The target is a CheW-like domain-containing protein from an unclassified member of the Nitrosomonadales, and the sequence used here may be just one domain of it.

Target sequence: MDELASVKAVGSEETAISDWLLPSVALDRFEPPEGMVLSDTVEKEAGRYGFRVGSLGLLMQLGVGSEVMELPAIWTLPGAPPWLLGLINLRGNLVPVFELRILLGMEPRVADQKPLVLVFDQGEKAVGILIEDFPVPLSALHALPNLPQLPTALSGHVRTGYVKDSSIWLEFDHSSFFEEINRQVTQ

The site spans a loop running from Trp75 to Leu84, strand residues including Leu87, Asn89, Leu94, Pro96 and Phe98, the segment from Glu124 to Val127, and a helix bearing Asn182 and Val185. The starting design is a 64-residue minibinder that lays its first helix across this surface, with further contacts from its second and third helices.

Starting binder: MKKEYSSSQELIFKLLEFSLEFVKDKLKRGDLNEEDKEFFRIFKDNNFEDARELLRFLIKIKRR

A model of the two together, with the target as the first chain:
């Protein structure tokens, strides 16, 4: 009989059916892995995600969907400000990609560095920034009683500062930050 | 009631609008580089009059 065939069929069929028809996928809101967290098991250990813009440590707000990718083809816009890298097509949606280092008045990017793109949110609301390396999971963060002095552009867009192992991580409110950019551009 | 764009789409619209005006000014001076020409060609090839039409076209392109 086909004992090997049944084992093979069960493996492939169950996995496919499970992914398409049940819980995390049953809501059918996504195709790629959900943000930074790929599996149910990892979520309990992940805590918060930190990322770098230059030497600046930023912390993802809880509940923000996001994804990280290698820098894809960028559609540059003539005459655009230097802090706008351009537009990318992410699964049929236009996503603006920003060079946050310029917006924050930080040192220029070194030519031999290959940044990644961190995309916040999904669909029509998505925005991207250049980051230095893949975000890292952080736990056991200790809240700071006071924020350090911030770049002017970040003022009002950082909720809480945290410390872990002598490194500071600033909780970045991307929504308020990019709404302010939008206001400045559309005003 | 007009369908409102998301904040990201509003930003894109204004940037496209700015780029279109920027390229139009360079066209008057005969000063288009290759990137400017490619940007402007999109408008000509699709007979778009303004950035609103371009944005609608780009948004209509769904994933494949």
């Amino acid at each position: 009989m086909d004992e090997l065939a049944s084992v093979k069929a069960v493996g492939s069929e169950e996995t496919a059916i499970s992914d398409w028809l049940l819980p995390s996928v049953a809501l059918d809101r996504f195709e790629p892995p959900e943000g930074m967290v790929l599996s149910d098991t990892v979520e309990k250990e992940a805590g918060r995600y930190g990322f770098r813009v230059g030497s600046l440590g930023l912390l993802m707000q809880l509940g923000v969907g996001s994804e990280v990718m290698e820098l894809p083809a960028i559609w540059t816009l003539p005459g655009a400000p230097p802090w706008l890298l351009g537009l990318i097509n992410l699964r049929g949606n236009l996503v603006p990609v920003f060079e946050l280092r310029i917006l924050l008045g930080m040192e220029p990017r070194v030519a031999d560095q290959k940044p990644l793109v961190l995309v916040f949110d999904q669909g029509e609301k998505a925005v991207g920034i250049l980051i230095e390396d893949f975000p890292v999971p952080l736990s056991a963060l200790h809240a700071l009683p006071n924020l350090p002095q911030l770049p002017t552009a970040l003022s009002g867009h950082v909720r809480t500062g945290y410390v872990k192992d002598s490194s500071i991580w600033l909780e970045f409110d991307h929504s308020s930050f990019f709404e302010e950019i939008n206001r400045q551009v559309t005003q | 009631m007009k369908k409102e764009y998301s904040s990201s789409q509003e930003l894109i619209f204004k940037l496209l609008e700015f780029s279109l005006e920027f390229v139009k000014d360079k066209l008057k001076r005969g000063d288009l580089n290759e990137e400017d020409k490619e940007f402007f060609r999109i408008f000509k090839d699709n007979n778009f009059e303004d950035a609103r039409e371009l944005l609608r076209f780009l948004i209509k392109i769904k994933r494949r």

All structures and binding effects described here come from computation, not experiment. Mutations are always in the binder, and each variant is made from and compared with the current lead, initially the starting design.

## Variant 1: positions 15 and 18

In the first helix, Leu15 changes to Met and Phe18 to Lys. The leucine rests on target Leu84 and the phenylalanine on Gly79. The pair is predicted to improve binding and becomes the current lead. Met15 keeps Leu84 and adds target Pro81 and Val185, while Lys18 only grazes Val185. Methionine's flexible reach may suit this nonpolar patch, though the two effects cannot be separated.

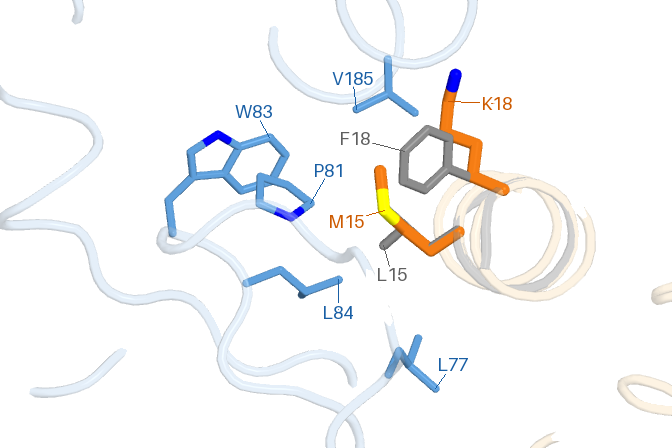
Leu15 to Met and Phe18 to Lys near target Pro81, Leu84 and Val185, with old side chains gray, new ones orange and target residues blue. Each close-up shows one of several predicted models, with close polar atoms joined by dashes; some don't hold up in repeat predictions, and the text doesn't count them.

## Variant 2: positions 8 and 10

Near the start of the same helix, Ser8 becomes Pro and Glu10 becomes Gln. Ser8 touches target Lys125 and hydrogen-bonds to the Ala126 backbone, while Glu10 just brushes Asn182. The predicted effect is positive, and both mutations carry forward. Pro8 gives up the hydrogen bond but sits against target Pro96, Lys125 and Val127, and both Gln10 and the binder's Ser7 side chain now bond to Asn182. Proline is well tolerated in a helix's first turn, and its nonpolar contacts or the new bonds could explain the gain.

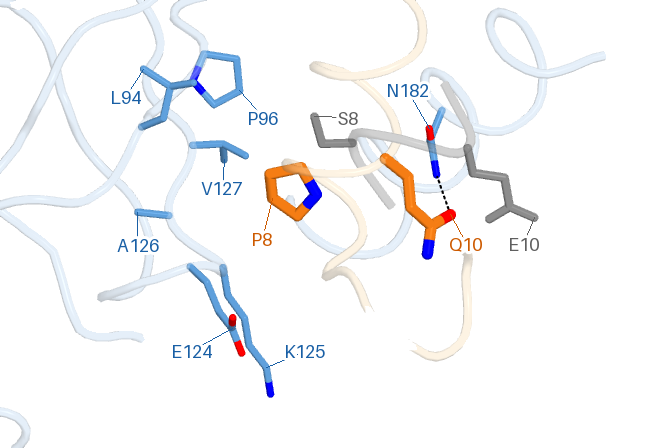
Ser8 to Pro and Glu10 to Gln, with target Pro96, Lys125, Val127 and Asn182.

## Variant 3: positions 11 and 40

This variant combines Leu11 to Met with Phe40 to Tyr. Leu11 lies against target Phe98 and Asn182, while Phe40, in the second helix, has no lasting target contact. The result is a poorer predicted binder and is set aside. Met11 trades its packing against Asn182 for Val185, and Tyr40 stays off the interface. The binder shifts and its Leu16 loses target Trp75, which may account for the cost.

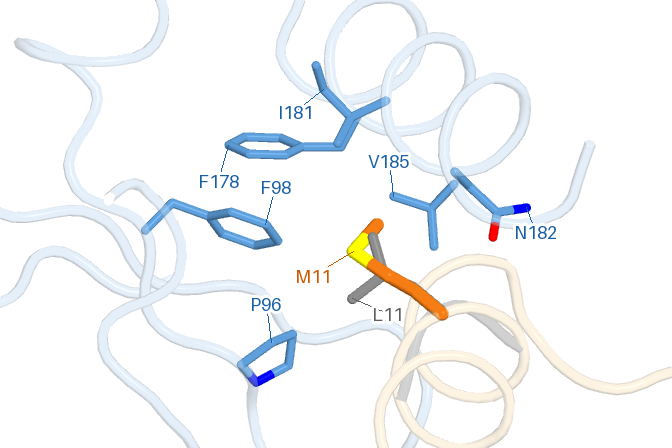
Leu11 to Met among target Phe98, Asn182 and Val185.

## Variant 4: positions 62 and 63

At the end of the third helix, Lys62 becomes Ala and Arg63 becomes Lys. Lys62 skims target Gly92, and Arg63 has no stable partner. This is a better predicted binder and takes over as the current lead. The binder repositions, with Ala62 meeting target Leu94 and bonding through its backbone to Asn89, and Lys63 lightly touching Gly92 and Asn93. A small residue at 62 plausibly lets the helix end approach the target's strands.

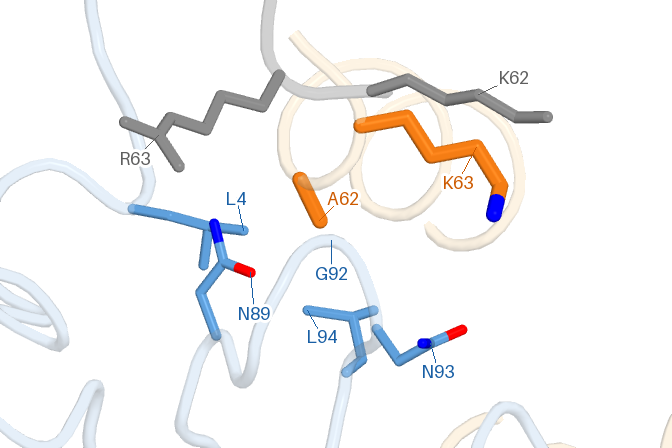
Lys62 to Ala and Arg63 to Lys beside target Asn89, Gly92, Asn93 and Leu94.

## Variant 5: positions 36 and 57

The mutations are Asp36 to Ser and Phe57 to Asn. Asp36, in the second helix, grazes target Pro78, and Phe57, in the third, makes no consistent target contact. They are predicted to impair binding and are not kept. Both positions contact the target much as before, so the interface offers no explanation. Losing an aromatic ring may weaken the binder's own packing.

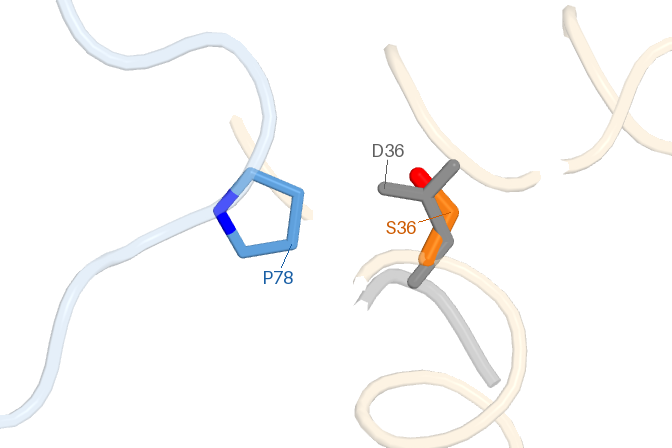
Asp36 to Ser near target Pro78.

## Variant 6: positions 15 and 36

Met15 to Ile alters the contact with target Pro81, Leu84 and Val185, and Asp36 to Glu alters the light touch on Pro78. Predicted binding is essentially unchanged, so the current lead stays. Ile15 exchanges Val185 for target Leu77 and Ala80, Glu36 settles against Pro78, and the binder's Ile12 loses Leu94. The gains and losses may simply balance.

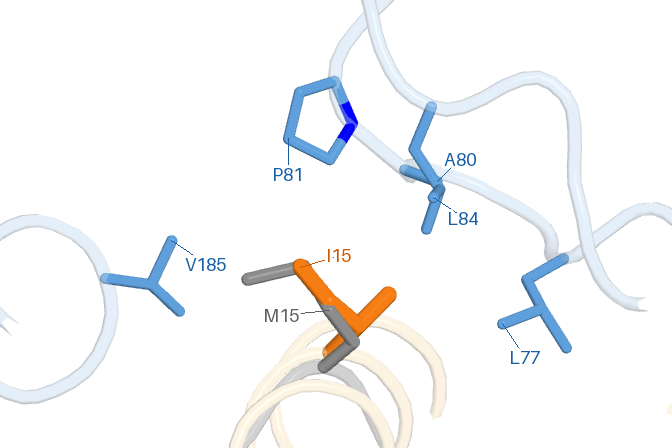
Met15 to Ile with target Leu77, Ala80, Pro81, Leu84 and Val185.

## Variant 7: positions 7 and 64

Ser7, which hydrogen-bonds to target Asn182, becomes Leu. The terminal Arg64, with no regular target contact, becomes Gln. The predicted effect is neutral and neither is adopted. Leu7 lies along target Phe178, Glu179 and Asn182, while Gln64 remains free. Packing on the target helix seems to compensate for the lost hydrogen bonds.

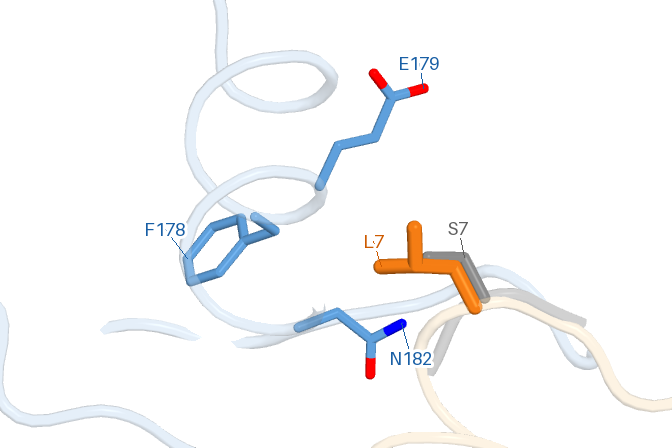
Ser7 to Leu against target Phe178, Glu179 and Asn182.

## Variant 8: positions 41 and 58

Arg41 to Ile changes a second-helix residue off the interface, and Leu58 to Glu changes a third-helix residue resting on target Trp75. The variant is predicted to impair binding severely and is dropped. Neither new residue holds a target contact, the binder moves, and its Ala62 loses target Asn89 and Leu94. A carboxylate is a poor substitute for leucine against a tryptophan ring, making Glu58 the likelier cause.

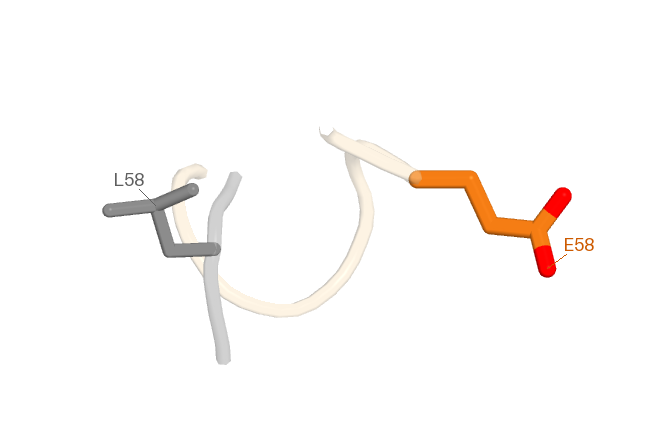
Leu58 to Glu, with no target residue close enough to be drawn.

## Variant 9: positions 7 and 22

Ser7 to Leu again replaces the residue bonded to target Asn182, now alongside Phe22 to Tyr, a first-helix ring lying on target Pro78 and Gly79. Predicted binding stays about level, and the current lead is retained. Leu7 meets the target helix as before, and Tyr22 preserves the phenylalanine's contacts, suggesting room for a hydroxyl there.

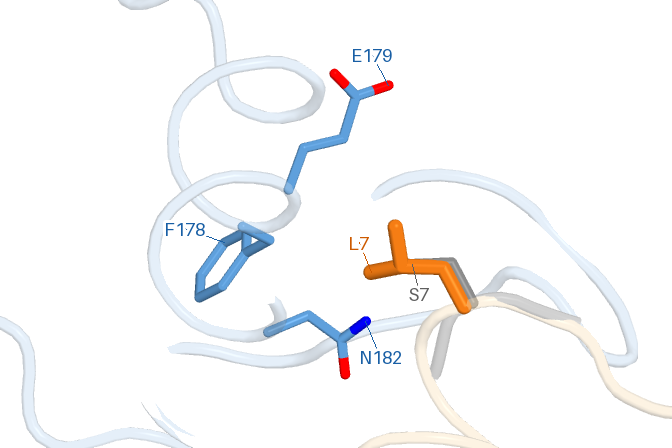
Ser7 to Leu beside target Phe178, Glu179 and Asn182.

## Variant 10: positions 12 and 22

Here Ile12 to Arg accompanies Phe22 to Tyr. Ile12 nestles among target Leu87, Leu94 and Pro96, and Phe22 covers Pro78 and Gly79. The predicted effect is strongly negative, and the variant is discarded. Arg12 bonds to the target's Leu94 backbone but loses Pro96, while the binder's Ser6 loses Glu124. Since Tyr22 was tolerated in variant 9, the probable cause is a long, charged side chain in a hydrophobic patch.

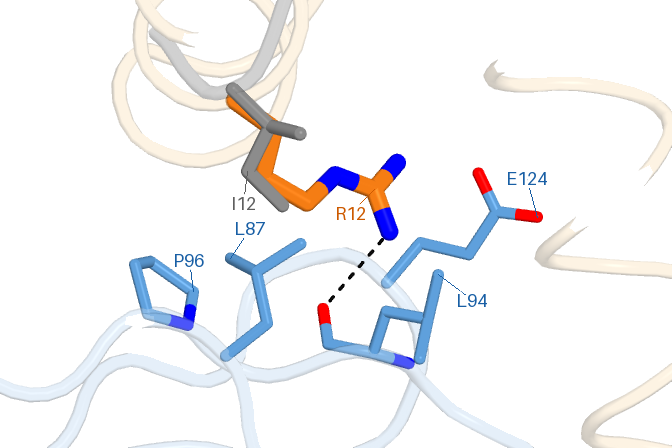
Ile12 to Arg with target Leu87, Leu94, Pro96 and Glu124.

## Variant 11: positions 11 and 19

Leu11, against target Phe98 and Asn182, becomes Met. Ser19, which touches target Pro78 and hydrogen-bonds to its backbone, becomes Val. This is a much poorer predicted binder and goes no further. Met11 adds target Ile181 and Val185, and Val19 touches Leu77 and Pro78 but has no hydroxyl to make the bond. That loss probably matters, although Met11 also appeared in the unfavorable variant 3.

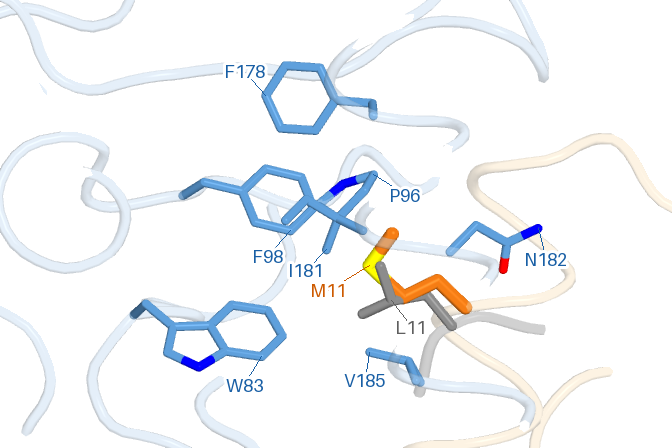
Leu11 to Met near target Phe98, Ile181, Asn182 and Val185.

## Variant 12: positions 19 and 64

Ser19 to Asn changes the residue bonded to target Pro78, and Arg64 to Lys changes the free terminus. Together they are predicted to impair binding sharply, leaving the current lead in place. Lys64 finds no partner. Asn19 keeps the hydrogen bond, but neither it nor the binder's Val23 now packs against Pro78. The bond alone appears insufficient, and serine's small size may be what lets the helix sit close.

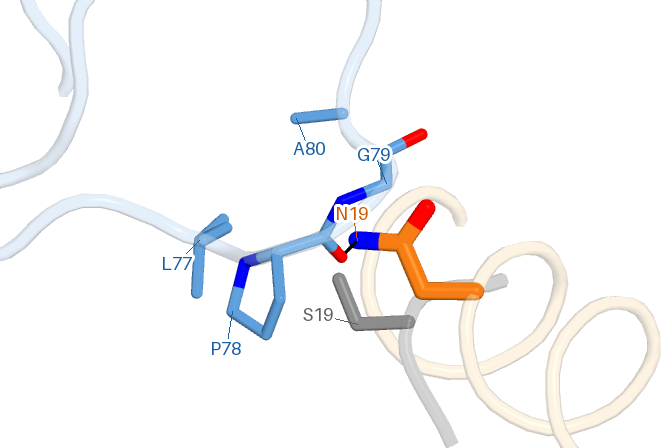
Ser19 to Asn at the target loop from Leu77 to Ala80.

## Variant 13: positions 15 and 63

Met15 becomes Tyr and Lys63 becomes His. Met15 contacts target Pro81, Leu84 and Val185, while Lys63 skims Gly92 and Asn93. The predicted effect is large and negative, so both are left behind. His63 only brushes Gly92. Tyr15 adds target Trp83, but the binder's Leu11 loses its packing on Asn182 and Leu16 loses Leu77. The rigid ring may be too bulky, prying its neighbors away.

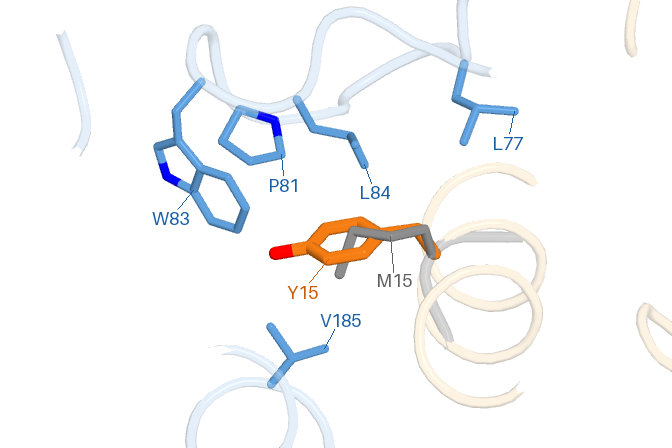
Met15 to Tyr among target Leu77, Pro81, Trp83, Leu84 and Val185.

## Variant 14: positions 61 and 64

Ile61 to Leu and Arg64 to Gln both concern C-terminal residues without a persistent target contact. Predicted binding hardly moves, and the current lead remains. Leu61 makes only a glancing contact with target Leu21 and Gln64 makes none, consistent with both positions being peripheral.

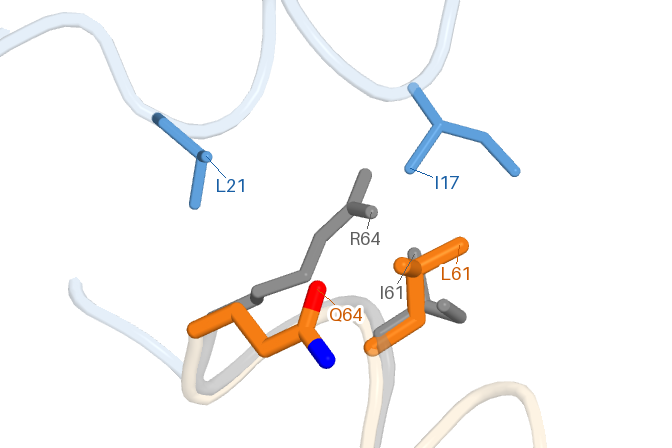
Ile61 to Leu and Arg64 to Gln, with target Ile17 and Leu21.

## Variant 15: positions 19 and 36

Ser19 to Asp and Asp36 to Ser both involve target Pro78, which Ser19 bonds to and Asp36 grazes. The variant is a far poorer predicted binder and is not kept. The complex is modelled too uncertainly to assign contacts. Aspartate normally cannot donate a hydrogen bond to a backbone carbonyl and would bring charge against the loop, a plausible cause, though Ser36 may contribute.

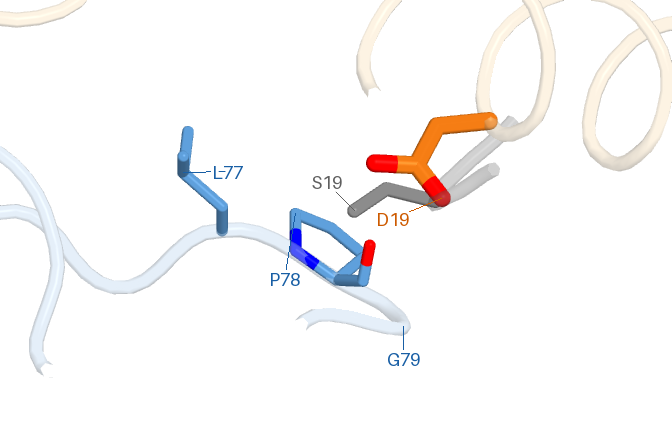
Ser19 to Asp near target Leu77, Pro78 and Gly79.

## Variant 16: positions 15 and 62

Met15, on target Pro81, Leu84 and Val185, becomes Ile. Ala62, which touches target Leu94 and bonds through its backbone to Asn89, becomes Met. The pair is predicted to impair binding greatly and is set aside. Ile15 swaps Val185 for Leu77, and Met62 touches Asn89 and Leu94 without the hydrogen bond. Ile15 was tolerated in variant 6, so suspicion falls on Met62, whose bulk may hold the backbone away.

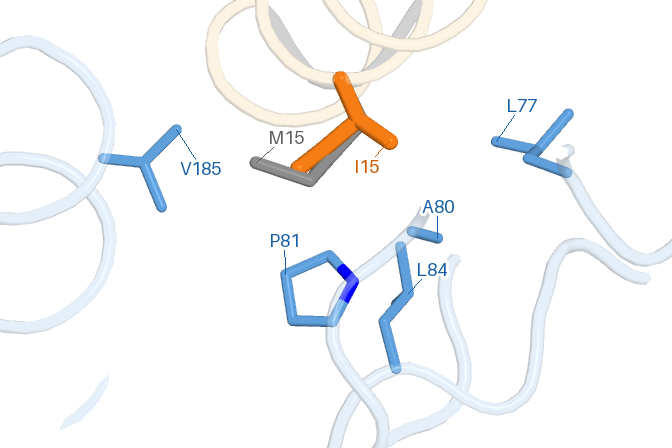
Met15 to Ile beside target Leu77, Pro81, Leu84 and Val185.

## Variant 17: positions 11 and 57

The mutations are Leu11 to Ile and Phe57 to Tyr. Leu11 lies on target Phe98 and Asn182, and Phe57 is off the interface. The predicted effect is positive, making this the current lead. Ile11 keeps both partners and adds target Ile181, while Tyr57 stays clear and the binder's Ala62 loses Leu94. Methionine also reached Ile181 in variant 11, so isoleucine's compact shape may matter more than that contact. A contribution from Tyr57 cannot be excluded.

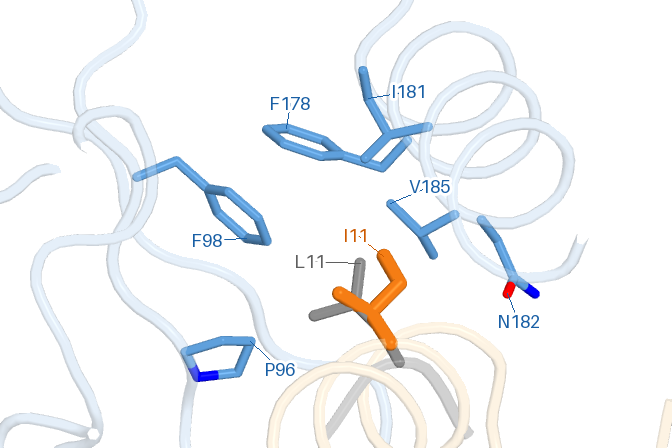
Leu11 to Ile among target Phe98, Ile181 and Asn182.

## What the target wants

Variant 17 is the best design overall, a far better predicted binder than the start, with a confidently modelled interface. It carries Pro8, Gln10, Ile11, Met15, Lys18, Tyr57, Ala62 and Lys63.

Final binder: MKKEYSSPQQIIFKMLEKSLEFVKDKLKRGDLNEEDKEFFRIFKDNNFEDARELLRYLIKIAKR

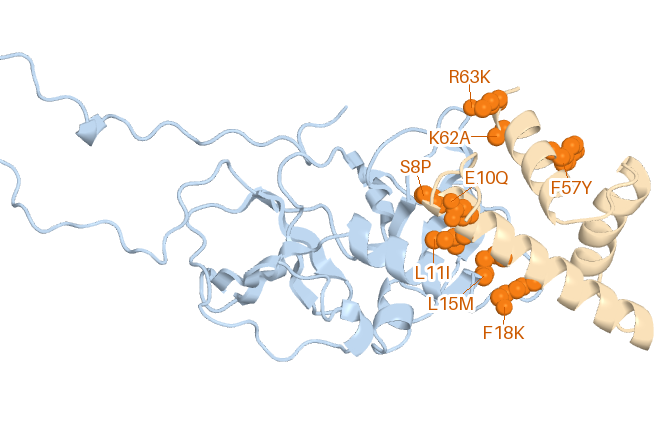
The final complex, with the target pale blue, the binder pale orange and side chains that differ from the start as orange spheres.

Mutations came in pairs, so preferences at single positions are inferences. The predictions favor a first helix with a moderately sized aliphatic face: Ile11 against target Phe98 and Ile181, Ile12 among Leu87, Leu94 and Pro96, and Met15, or possibly Ile, against Pro81 and Leu84. At its start, they favor Pro8 on target Pro96 and Val127 together with Gln10 bonding to Asn182. Further along, position 19 appears to need serine, which both bonds to and fits closely against target Pro78.

In the third helix, the predictions favor hydrophobic Leu58 on target Trp75, small Ala62 beside Asn89, and an aromatic residue at 57. Binder positions 7, 22, 61 and 64 tolerate the substitutions tried. The predictions argue against charge at 12, 19 or 58, anything larger than serine at 19, methionine at 11 or 62, and tyrosine at 15, even where the larger side chain touches more of the target.